Engineer: The target is an HNH homing endonuclease from Pagevirus, and the site is one of its helices with the neighboring loops. The binder is a 69-residue minibinder.

Target sequence: MKKLTFEFNPAPKPNYKRSKPTAKERGKFSSETILNIHIRDNGKCVCCGSGRVEAVPHHVIFRSQGGTGTEDNGVLVCSPCHLWAHGRADGPNGEPFNEGRKWFENYREENLL

Starting binder: HDDDDDDDSDEDIDRIIQQIEILINFLERLQRKIEEAKASGDDDEWEWYLEIFSAAADKLARLLRKLQG

How do they meet?

Analyst: The binder lays two helices across a largely hydrophobic patch that includes target Ile34, His38, Ile39 and Ala55. All structures and outcomes here are computed, and none is confirmed by experiment.

Engineer: Binder Asp44, in helix 2, touches target Thr22. What does Asp44Glu do?

Analyst: Computed binding goes up, and this becomes the working design. Glu44 has no lasting target contact, while binder Arg29 now also rests against target Val53. The charge is unchanged, so the benefit may be an indirect adjustment of the pose.

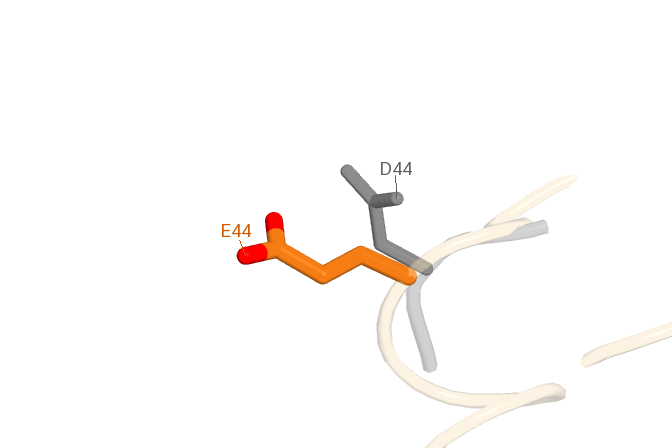
Asp44Glu is shown with the old binder laid onto the new pose, the old side chain gray and the new orange; target residues, blue in other close-ups, are too distant to draw. In every panel, a dashed line is a polar contact in that particular model; a bond that most other predictions lack is treated as absent in the text.

Engineer: Binder Leu23, in helix 1, lies against target Ile39. What about Leu23Ala?

Analyst: Computed binding goes down sharply, so leucine stays. No reliable pose emerges. Alanine probably leaves a gap between hydrophobic surfaces.

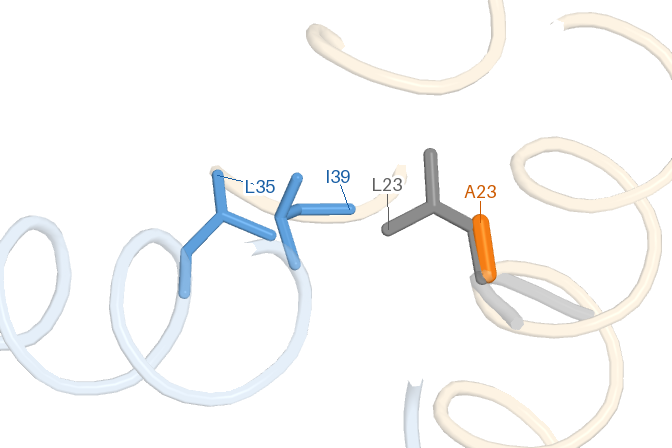
Leu23Ala is laid onto the earlier pose beside target Leu35 and Ile39.

Engineer: And Phe53Ile, at a helix 2 position without steady target contact?

Analyst: It is predicted to diminish binding and is dropped. Ile53 makes no steady contact either, though binder Ile22, Phe26 and Arg29 pick up target Ile39, Leu35 and Arg52, respectively. Those gains don't explain the loss.

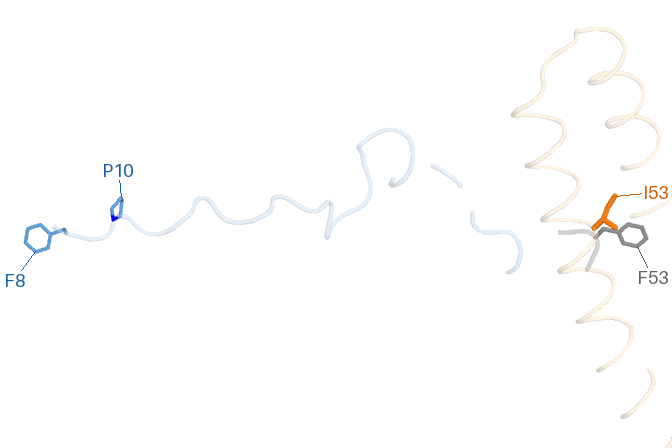
Phe53Ile appears with target Phe8 and Pro10.

Engineer: Asp2 sits in the binder's N-terminal loop, clear of the target. How does Asp2Leu fare?

Analyst: Computed binding is about level, and aspartate remains. Leu2 also stays clear. Binder Arg15 gains a hydrogen bond to the backbone of target Ile39, and binder Lys59 touches that residue, without evident benefit.

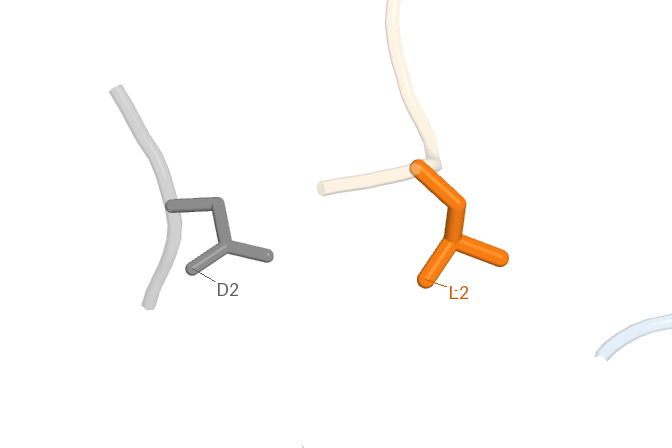
Asp2Leu is shown with the old binder laid onto the new pose and no target residue nearby.

Engineer: Binder Tyr49, in helix 2, grazes target Val56. What happens with Tyr49Asn?

Analyst: Computed binding goes down steeply, so tyrosine is retained. Asn49 has no steady contact. Binder Arg29 loses its packing against target Val53, and binder Trp48 trades target Val56 for Ser31. The aromatic ring may brace these neighbors in a way that small, polar asparagine cannot.

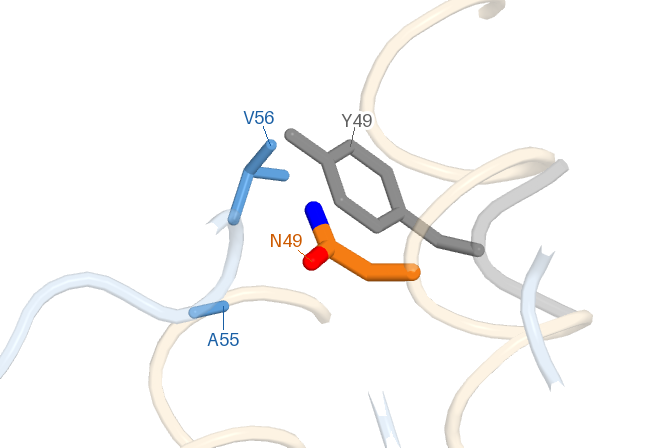
Tyr49Asn appears with target Ala55 and Val56.

Engineer: What of Ala56Thr, where the helix 2 alanine just reaches target Leu35?

Analyst: It is predicted to boost binding and joins the working design. Thr56 still only brushes that leucine, but binder Phe26 now meets it, and binder Lys59 meets target Ile39. A little extra bulk may settle the surrounding side chains.

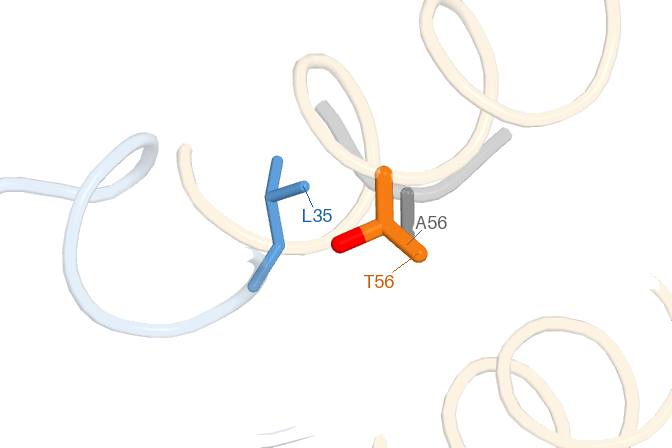
Ala56Thr appears beside target Leu35.

Engineer: Binder Ser40, in helix 1, has no regular partner on the target. What does Ser40Asp do?

Analyst: Computed binding holds steady, and the substitution is not kept. Asp40 finds no partner either, so its charge is probably too remote to matter.

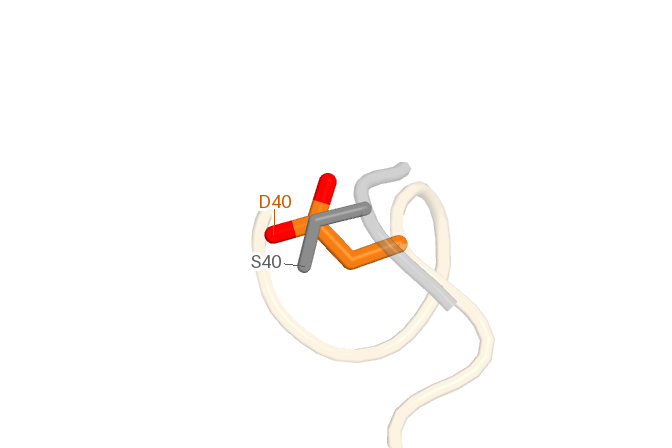
Ser40Asp is shown with no target residue close enough to draw.

Engineer: The binder's own Ala55, in helix 2, lightly touches target Ser31 and Leu35. What about Ala55Leu?

Analyst: Computed binding is essentially unchanged, so alanine stays. Leu55 rests against target Ser31 and Glu32, while binder Glu51 closes on target Ser31 and binder Thr56 on target Leu35. Covering polar residues with leucine may offer little reward.

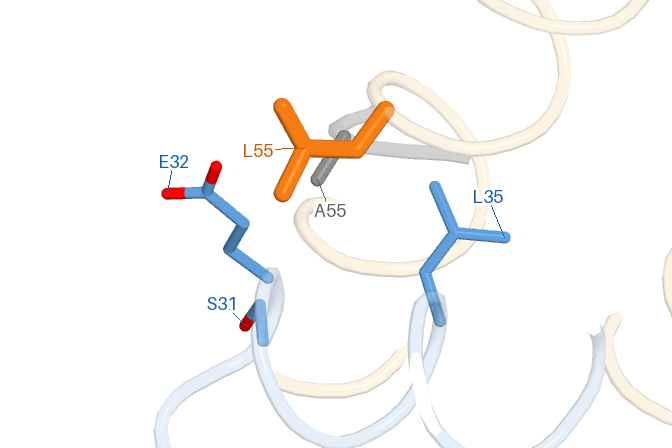
Ala55Leu appears with target Ser31, Glu32 and Leu35.

Engineer: Binder Ile22, in helix 1, contacts target His38 and Asn42. How does Ile22Thr compare?

Analyst: Computed binding goes down, and the design is set aside. Thr22 keeps only target Asn42, which binder Gln18 also comes against. Target Leu35 gains binder Leu23 and Thr56 but loses Phe26. Smaller, more polar threonine likely covers the histidine less well.

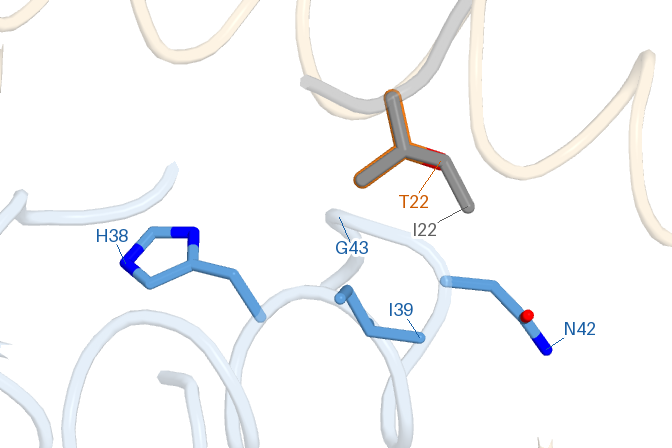
Ile22Thr appears with target His38, Ile39, Asn42 and Gly43.

Engineer: Binder Lys59, in helix 2, lies across target Leu35 and Ile39. What follows from Lys59Ile?

Analyst: It is predicted to diminish binding greatly, so lysine remains. The binder's placement becomes uncertain. Lysine's long, flexible hydrocarbon stem may cover those residues while its charge stays in water, a reach that branched isoleucine lacks.

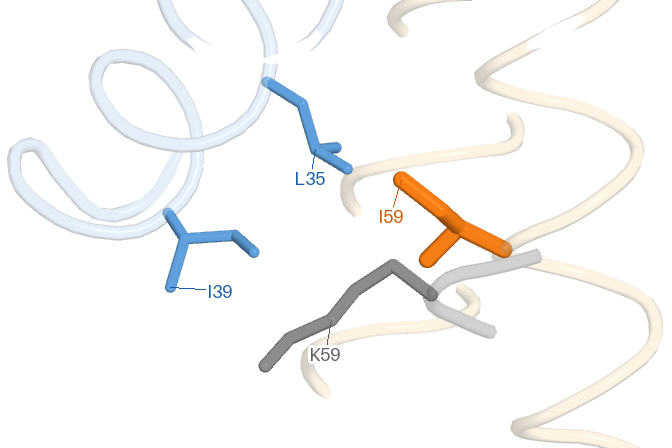
Lys59Ile appears with target Leu35 and Ile39.

Engineer: And Ile52Leu? That helix 2 isoleucine sits against target Ser31 and Ile34.

Analyst: Computed binding goes down a long way, and isoleucine stays. Leu52 touches the same pair; binder Thr56 gains target Leu35, and binder Arg29 loses target Ala55. Since the two side chains are isomers, the branch position probably matters to the fit.

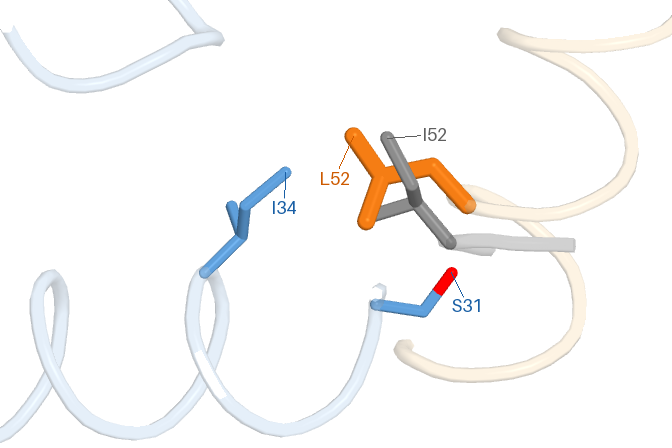
Ile52Leu appears with target Ser31 and Ile34.

Engineer: Binder Phe26, in helix 1, nestles among target Ile34, Leu35, His38 and Ala55. What does Phe26Ile do?

Analyst: It is predicted to diminish binding severely and is discarded. There is no dependable pose to inspect. Hydrophobicity alone seems unable to replace the broad, flat ring.

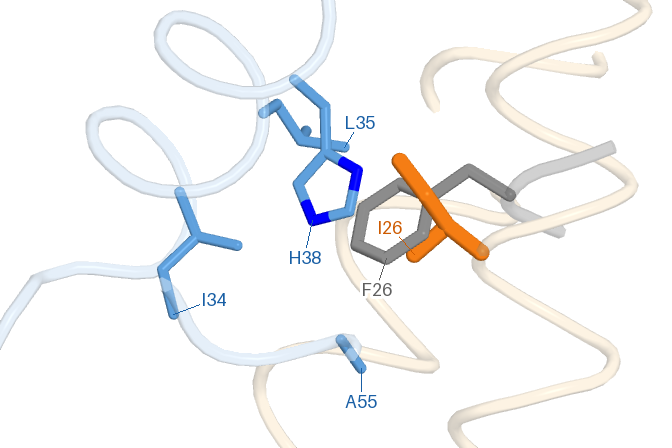
Phe26Ile appears with target Ile34, Leu35, His38 and Ala55.

Engineer: Returning to binder Leu23, against target Ile39, what about Leu23Phe?

Analyst: Computed binding goes down sharply, so leucine is kept. The binder cannot be placed reliably. Taken with alanine, this suggests a space fitted to leucine, which a methyl group underfills and a ring crowds.

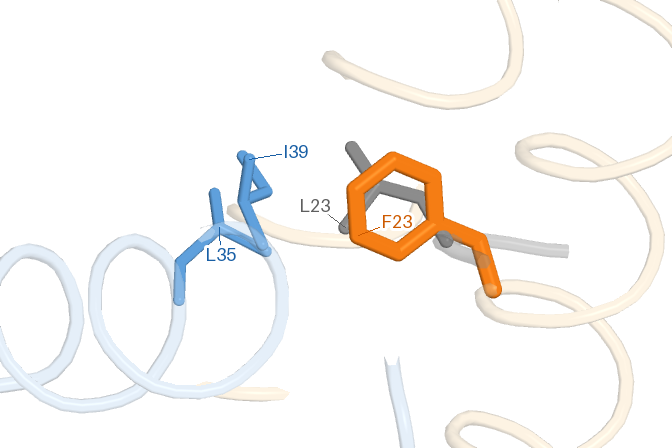
Leu23Phe appears with target Leu35 and Ile39.

Engineer: Binder Ala55 skims target Ser31 and Leu35. How does Ala55Tyr fare?

Analyst: Computed binding hardly moves, and the working design stands. Tyr55 contacts target Ser31, Glu32 and Leu35, but binder Phe26 loses target Leu35 and binder Lys59 loses target Ile39. Given the similar result with leucine, this looks like a tolerant edge position.

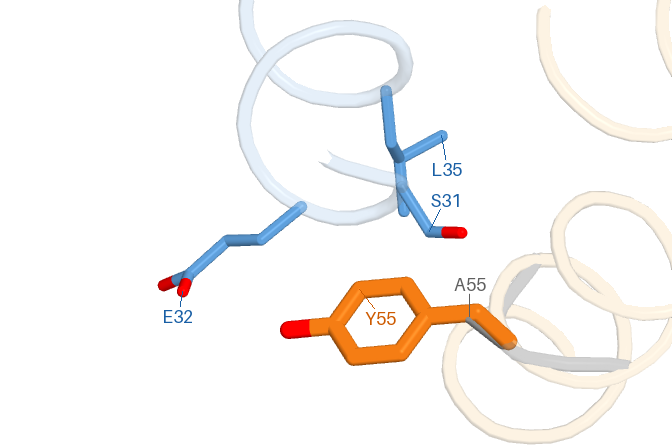
Ala55Tyr is shown with the old binder laid onto the new pose, beside target Ser31, Glu32 and Leu35.

Engineer: What about Phe26Ala, at the ring touching target Ile34, Leu35, His38 and Ala55?

Analyst: Computed binding goes down heavily, and phenylalanine remains. Ala26 only brushes target His38. Binder Leu30 and Tyr49 settle on target Ala55 and Val56, respectively, while binder Lys59 loses target Ile39. Apparently neither alanine nor isoleucine fills the ring's space.

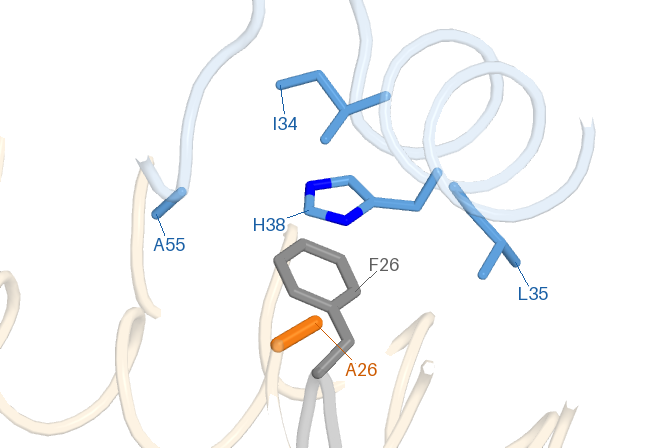
Phe26Ala appears with target Ile34, Leu35, His38 and Ala55.

Engineer: Binder Glu51, in helix 2, makes glancing contact with target Ser31. What does Glu51Thr do?

Analyst: It is predicted to diminish binding strongly, so glutamate stays. No trustworthy pose results, and the faint original contact doesn't explain why. Lost charge or threonine's lower helix propensity might contribute.

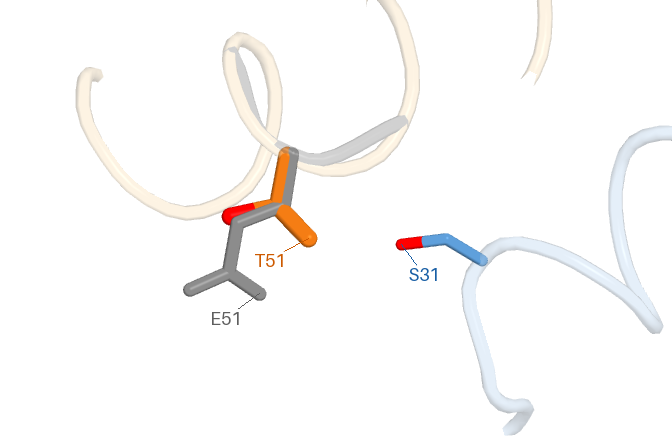
Glu51Thr is laid onto the earlier pose beside target Ser31.

Engineer: Which design comes out best overall?

Analyst: Asp44Glu+Ala56Thr, whose computed binding is far above the start and whose interface is confidently predicted.

Its sequence: HDDDDDDDSDEDIDRIIQQIEILINFLERLQRKIEEAKASGDDEEWEWYLEIFSATADKLARLLRKLQG

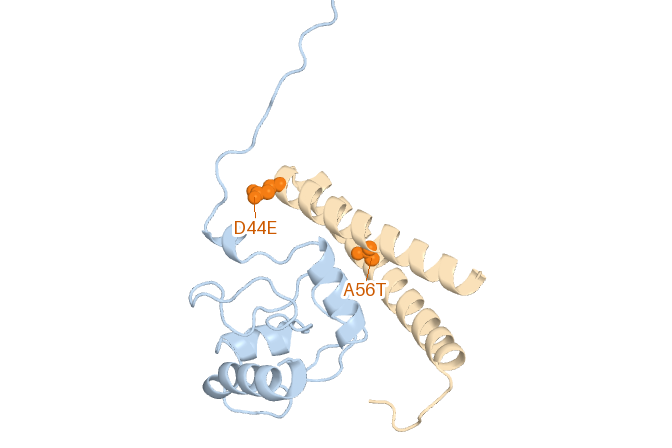
The whole final complex shows the target in pale blue and the binder in pale orange, with Asp44Glu+Ala56Thr as orange spheres.

Engineer: What does this target want from a binder?

Analyst: The predictions favor closely fitted, mostly nonpolar cover over target Ile34, Leu35, His38 and Ile39. On the binder, that means an aromatic ring at 26, leucine at 23, isoleucines at 22 and 52, and lysine's long chain at 59. Around them, binder Gln18 hydrogen-bonds to target Asn42, binder Arg29 hydrogen-bonds to the backbone of target Val53, and binder Trp48 lies against target Lys28 and Val56, though no substitution tests those three.

The predictions also favor binder Glu44 and Thr56, and keeping Tyr49, Glu51 and Phe53, despite little or no direct contact. Extra bulk at binder position 55 brings no predicted gain, nor do the substitutions at 2 and 40. What they disfavor is shrinking, enlarging or rebranching the central side chains, even when the replacement is hydrophobic.